The target is a Fic family protein from Bacteroides: MVEKEHLSTTQVENLIAVIGENTYSVTEMMEKLQLNNRRYFTKEYLKIAVTEGQVEPIYPESPNHPRQKYRLTDKGKGLLQ

The starting binder is a 124-residue nanobody (VHH): QVKLEESGGGLVQAGGSLRLSCAASERTVSKYAMAWFRQAPGAEREFVAVIRWNLGLTYYADSVKGRFTISRDNAKVTVYLQMNNLKREDTAVYFCAVKNRNSLLVRNRKFLYWGQGTQVTVSS

The predicted pose of the binder on its target:
Amino acid sequence: MVEKEHLSTTQVENLIAVIGENTYSVTEMMEKLQLNNRRYFTKEYLKIAVTEGQVEPIYPESPNHPRQKYRLTDKGKGLLQ
Amino acid sequence: QVKLEESGGGLVQAGGSLRLSCAASERTVSKYAMAWFRQAPGAEREFVAVIRWNLGLTYYADSVKGRFTISRDNAKVTVYLQMNNLKREDTAVYFCAVKNRNSLLVRNRKFLYWGQGTQVTVSS
Repeated sequence: MVEKEHLSTTQVENLIAVIGENTYSVTEMMEKLQLNNRRYFTKEYLKIAVTEGQVEPIYPESPNHPRQKYRLTDKGKGLLQ
Repeated sequence: QVKLEESGGGLVQAGGSLRLSCAASERTVSKYAMAWFRQAPGAEREFVAVIRWNLGLTYYADSVKGRFTISRDNAKVTVYLQMNNLKREDTAVYFCAVKNRNSLLVRNRKFLYWGQGTQVTVSS
């Protein structure tokens, strides 16, 4: 039996699932999750997933890049079906 | 304790449609996510689709995206799988299950309850 200790919140798990093999903007991720509060999404989903190494920005050296998008890391992809 | 009862399986021609139902005996399942799996003869059980009761967010296996739709009815405590444009490869016993988390990920998960399964056979 290979259930690991809890690594992520249900919010982060759902973010990983909706990103999948895609590269999405914040707006696109929020649409997939049916969220309308950007501050809440950033705090409870995105920042945690990036800090846990499961999601990464495509412009890591420019955090506020106007065309920033996000994708799963190899670690994050390991959690997909 | 919680009973899941699948129905709606049967024989259908390729290109056809079926709608599977999974009725839960207890409303407590609505705190979690529910999923459909399938198992073809000689194969391992594979994930098909999952839905969170809260908000109704869904996730699908690549092999069924665009053809299958998972949905739920809160009043009937029932989850559905609408299967369109069926292919021979969709032939399997279909099971519903209740996840122990309100999460769309199924890989690192436990399922609390399983249905008995319903046979779907797609003929050419």

The site on the target includes the helical residues Thr10, Glu13, Asn14, Ile16, Ala17, Val18, Lys32, Leu33, Gly78, Leu79 and Leu80, with Glu5, His6, Ser8, Thr9, Gln34 and Gln81 in loops. Numbering runs sequentially along each chain and follows no antibody scheme.

All structures and outcomes are computed, not measured, with binding predicted from how a model rates the interface. Each round mutates the parent sequence, meaning the best design so far.

## Round 1: Y59G

What happens when Y59G removes an aromatic ring from the binder's CDR2?

Result: Predicted binding is about the same, and the starting design remains the parent sequence. The model cannot place the nanobody reliably with either Tyr59 or Gly59, so there are no contacts to compare.

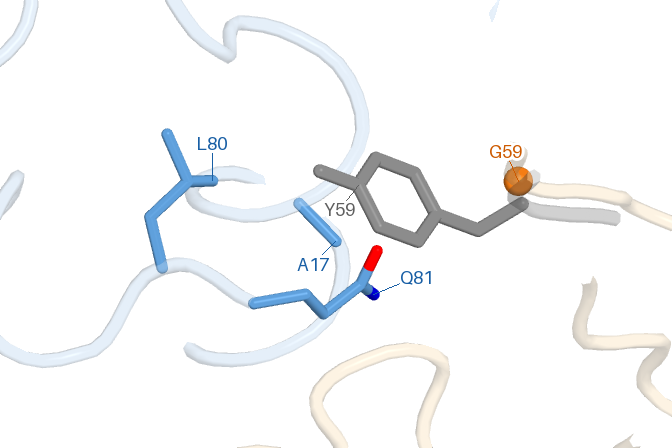
Y59G, with the old side chain in gray, the new residue in orange and target residues Ala17, Leu80 and Gln81 in blue. Dashes in these pictures mark polar contacts in a single prediction; the description keeps to bonds found in a majority of the models.

## Round 2: N102D

How does the design respond to N102D, which turns an amide in CDR3 into an acid?

Result: The modelled interface improves, and N102D is carried forward. Where Asn102 gave no dependable pose, Asp102 makes a backbone hydrogen bond to the target's Asn14. Asparagine has the same backbone, so the charge may help indirectly, perhaps by favoring a loop shape that fits the target.

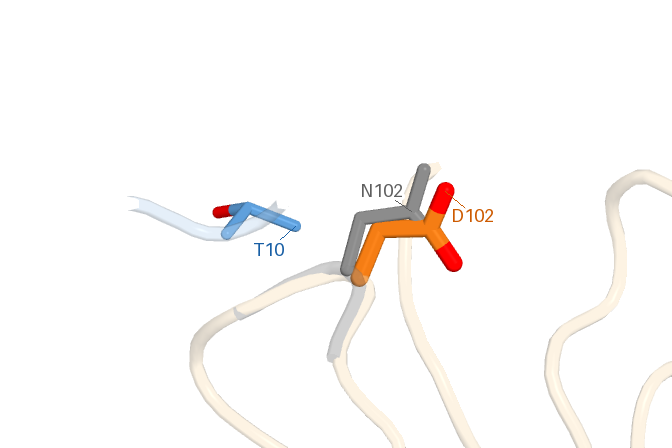
N102D, shown with the target's Thr10.

## Round 3: R101K

Does it matter if R101K exchanges one positive CDR3 side chain for another?

Result: This variant is predicted to bind worse, so the parent sequence stands. Both residues hydrogen bond to the backbone of the target's Ser8 and form a salt bridge with its Glu13, but lysine lacks arginine's packing against Thr10. The binder's Arg107 also loses a hydrogen bond to the target's Gly78 backbone. Either loss could contribute.

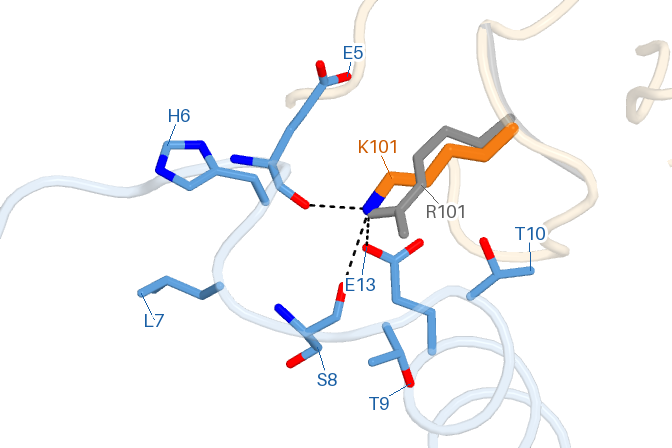
R101K beside the target's stretch from Glu5 to Thr10, and Glu13.

## Round 4: R109E

What does a charge reversal in CDR3, R109E, do?

Result: It is predicted to be tolerated, with no real gain, and is not kept. Arg109 rests against the target's Leu7 and pairs with Glu13, whereas Glu109 hydrogen bonds to His6 and brings a like charge near Glu13. Elsewhere, the binder's Arg101 gains a hydrogen bond and packing with His6, while its Leu105 leaves the target's Ile16. The gains and losses may cancel.

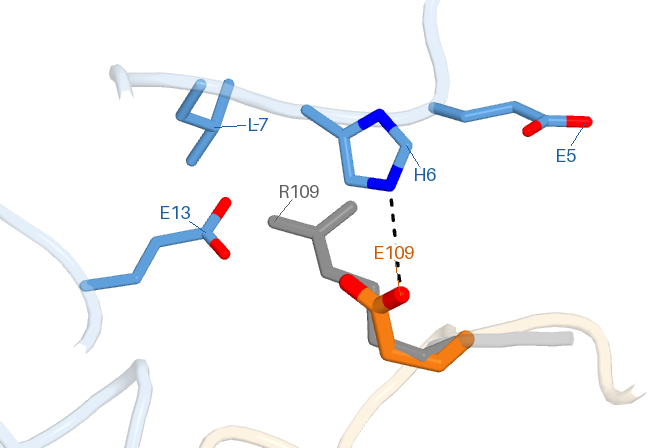
R109E with target residues Glu5, His6, Leu7 and Glu13.

## Round 5: G56A

What comes of adding a methyl group to CDR2 with G56A?

Result: The modelled interface is essentially unchanged, and the parent sequence keeps Gly56. Neither glycine nor alanine makes lasting contact with the target, which probably explains the indifference.

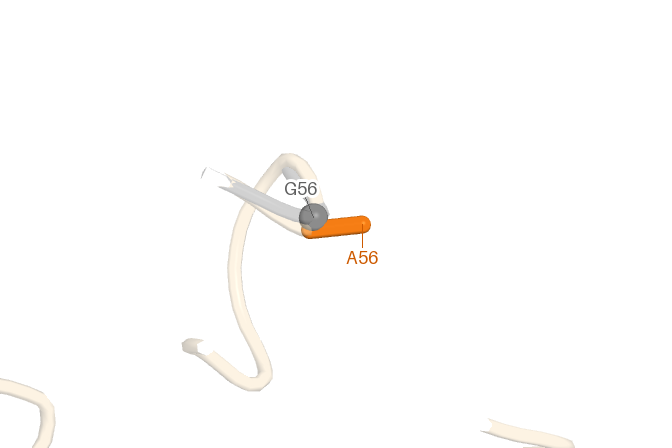
G56A, with no target residue close enough to draw.

## Round 6: R52N and N100E

How do R52N in CDR2 and N100E in CDR3 fare together?

Result: The pair is predicted to be advantageous, and both join the parent sequence. Arg52 lies against the target's Asn14, which the shorter Asn52 only grazes. Position 100 has no persistent target contact before or after. These contacts do not explain the gain, and neither mutation can be credited alone.

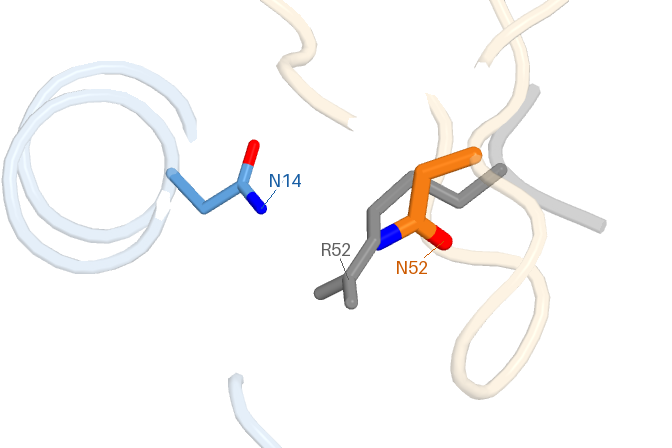
R52N next to the target's Asn14.

## Round 7: G56A

How does G56A behave now that the binder carries Asn52 and Glu100?

Result: Once more, predicted binding hardly moves, and the mutation is left out. Residue 56 still has no regular partner on the target, with or without the methyl group.

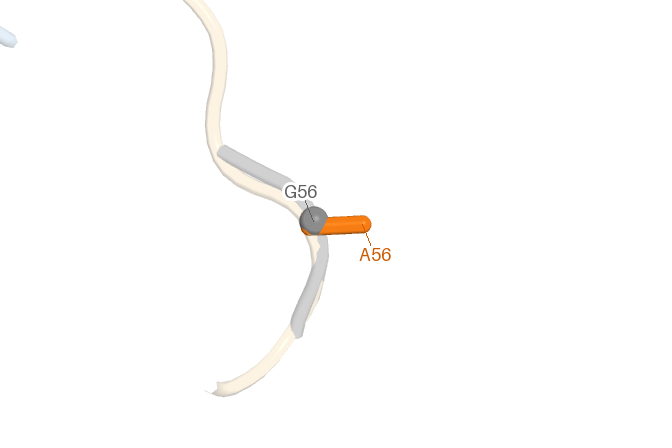
G56A on the binder, with no target residue within drawing range.

## Round 8: L104P

What follows when L104P puts a proline into CDR3?

Result: The modelled interface deteriorates, so Leu104 stays. Both residues pack against the target's Ala17, but leucine also makes a backbone hydrogen bond to Asn14. Proline has no backbone NH to donate, a likely reason that bond disappears. New contacts from the binder's Asn52, Leu55 and Leu57 to the target's Asn14, Leu33 and Val18, respectively, apparently fail to compensate.

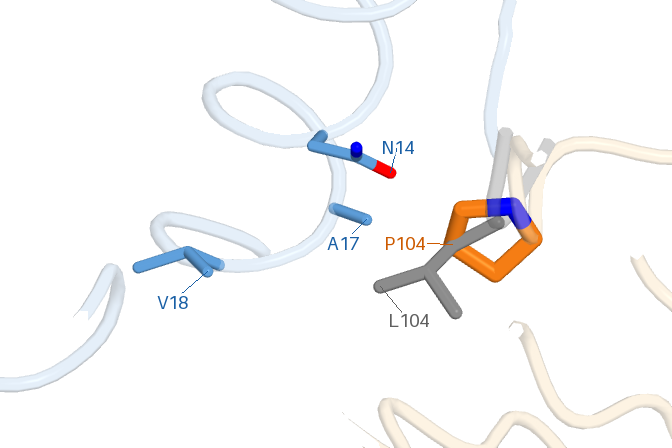
L104P with the target's Asn14, Ala17 and Val18.

## Round 9: L104Q

And what if L104Q places a polar side chain at the same position?

Result: The design is predicted to bind far worse and is dropped. Leu104's contacts with the target's Asn14 and Ala17 give way to a complex with no reliable pose. Glutamine retains a backbone NH, so this suggests that leucine's hydrophobic side chain matters as well as its backbone.

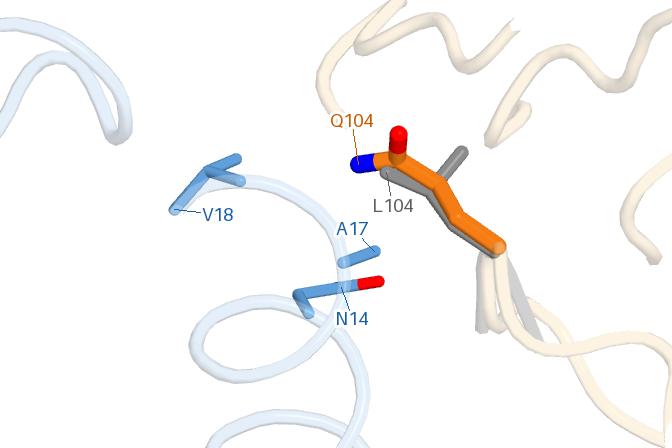
L104Q, drawn with target residues Asn14, Ala17 and Val18.

## Round 10: V106P

What is the effect of V106P, a proline two residues further along CDR3?

Result: This design is predicted to bind better and becomes the parent sequence. Val106 sits against the target's Gln81, while Pro106 sits against Leu80. The binder gives up packing between its Tyr59 and Gln81, and between its Leu105 and the target's Ala17. A nonpolar ring suits a leucine neighbor, and proline may also stiffen the loop in a useful shape.

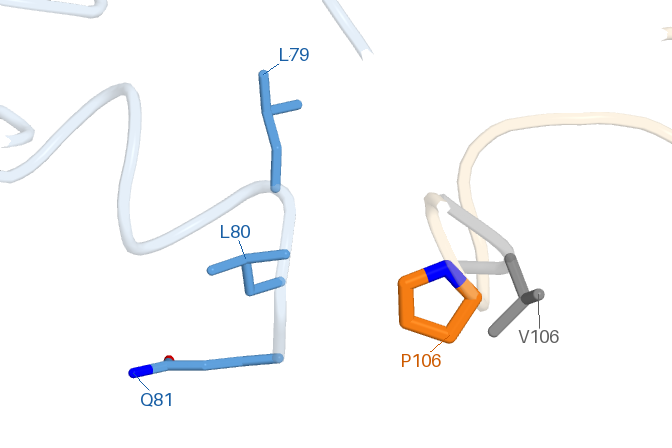
V106P beside Leu79, Leu80 and Gln81 of the target.

## Round 11: R101K

What does R101K do in a binder that has since acquired R52N, N100E and V106P?

Result: Here it is predicted to be advantageous, and Lys101 is adopted. In this parent sequence, Arg101 hydrogen bonds to the target's Ser8 backbone and Thr10 but has no salt bridge. Lysine keeps the Ser8 bond, packs against Thr10 and pairs with Glu13, although the binder's Leu105 loses the target's Ile16 and Leu79. The contrast with round 3 may arise because lysine now adds a salt bridge, where earlier it only preserved one.

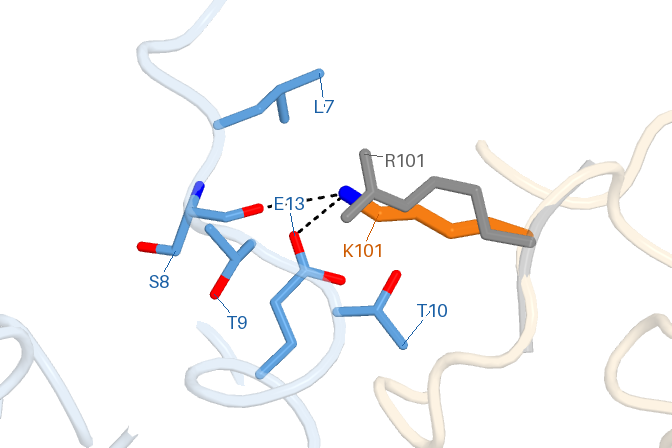
R101K with target residues Leu7 to Thr10 and Glu13.

## Round 12: R109E

How does R109E play out alongside Lys101?

Result: The reversal is again predicted to be tolerated without benefit, and Arg109 remains. Arginine now forms a salt bridge with the target's Glu5, while glutamate finds no stable partner. The binder's Lys101 loses its bond to the target's Ser8, and its Leu105 regains the target's Leu79. A salt bridge from position 109 seems dispensable in both settings.

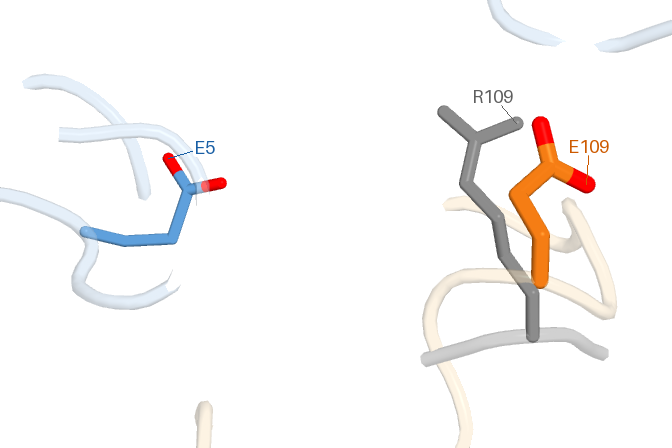
R109E and the target's Glu5.

## Round 13: N52Q

What difference does one extra methylene in CDR2 make, in N52Q?

Result: The modelled interface deteriorates sharply, and Asn52 is retained. Either amide only brushes the target's Asn14. The binder's Leu105 gains packing with the target's Ile16 and Leu79, and Lys101 loses its bond to Ser8, a loss tolerated in round 12. The contacts leave so large a drop unexplained.

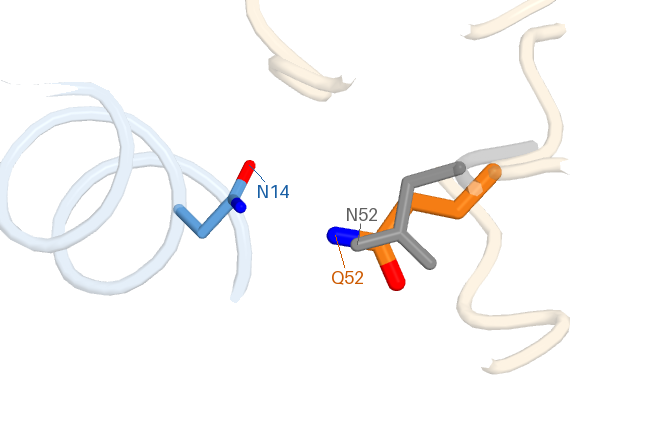
N52Q near the target's Asn14.

## Round 14: D102S

What happens when D102S trades this CDR3 acid for a small hydroxyl?

Result: The mutation is predicted to be severely damaging and is discarded. Ser102 keeps the backbone hydrogen bond to the target's Asn14, but neighboring Lys101 loses its contacts with the target's Ser8 and Thr10. The binder's Leu55 swaps packing for a backbone hydrogen bond at the target's Gln34, and Leu105 picks up Ile16. Since aspartate outperforms both asparagine and serine, its charge may help organize the loop.

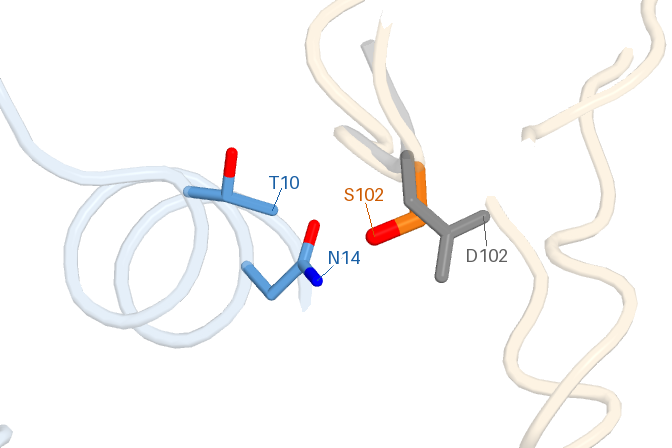
D102S with Thr10 and Asn14 of the target.

## Round 15: L55G

How does the binder respond when L55G removes a CDR2 side chain?

Result: It is predicted to bind worse, so the parent sequence keeps Leu55. Leucine leans on the target's Gln34, whereas glycine makes no sustained contact. The binder's Lys101 also loses packing with the target's Thr10. These losses seem to outweigh new packing by Leu105 against the target's Ile16 and Leu79, and by Arg107 against its Gln81.

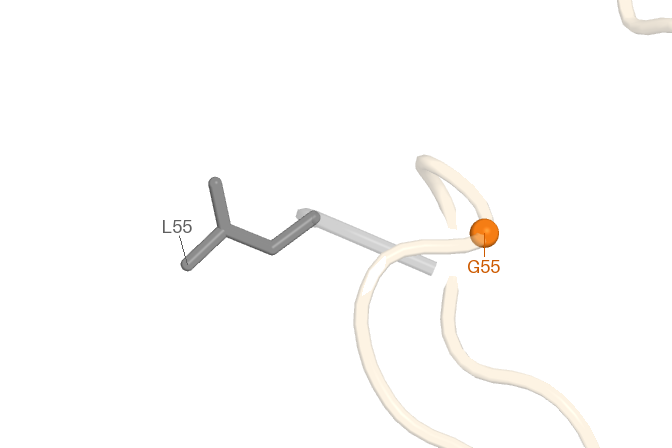
L55G, with the old binder laid onto the new pose and no target residue near enough to draw.

## Round 16: K110L

What does K110L, which replaces a CDR3 charge with a hydrophobic group, bring?

Result: The modelled interface improves, and K110L is kept. Lys110 only skims the target's Glu5, and Leu110 has no consistent target contact. The binder's Leu105 regains the target's Leu79, but it also does so in variants that fail to improve, so the cause is unclear.

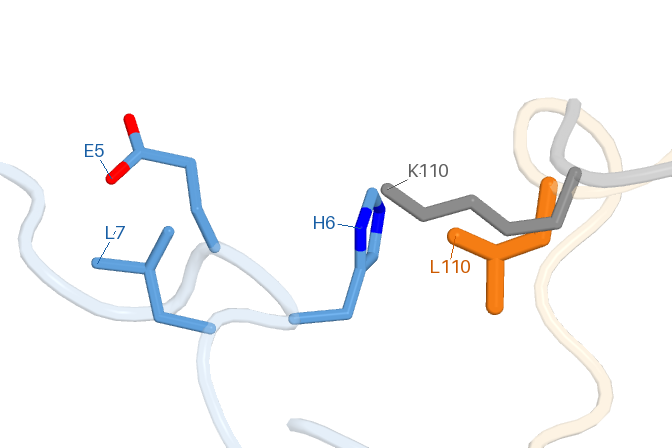
K110L with target residues Glu5, His6 and Leu7.

## Which design comes out ahead?

The best design carries R52N, N100E, R101K, N102D, V106P and K110L. It has a confidently modelled interface and is predicted to bind far better than the start.

Its sequence is: QVKLEESGGGLVQAGGSLRLSCAASERTVSKYAMAWFRQAPGAEREFVAVINWNLGLTYYADSVKGRFTISRDNAKVTVYLQMNNLKREDTAVYFCAVKEKDSLLPRNRLFLYWGQGTQVTVSS

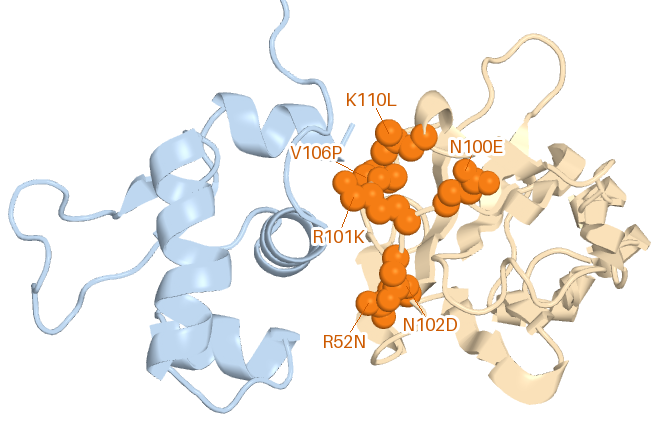
The whole final complex, with the target in pale blue, the binder in pale orange and side chains that differ from the start as orange spheres.

## What does this target want from a binder?

The predictions favor an interface carried by CDR3 residues 101 to 107, polar at one end and largely nonpolar at the other. Position 101 suits a positive side chain that reaches the target's Glu13, Thr10 and Ser8 backbone, with the choice of lysine or arginine depending on the rest of the binder. Aspartate is preferred at 102, Ser103 hydrogen bonds to Glu13, and the backbones of 102 and 104 engage the target's Asn14.

Packing completes the fit. The binder's Leu104 covers the target's Ala17, its Leu105 and Arg107 meet Leu79, and its Pro106 meets Leu80. From CDR2, Leu55 rests on the target's Gln34, Leu57 on Leu33, and Tyr59 on Ala17 and Leu80. Leucine at 110 and the Asn52 and Glu100 pair are also favored, despite little direct contact.

The predictions argue against proline or glutamine at binder position 104, serine at 102, glutamine at 52 and glycine at 55. Alanine at 56 and glutamate at 109 make little predicted difference.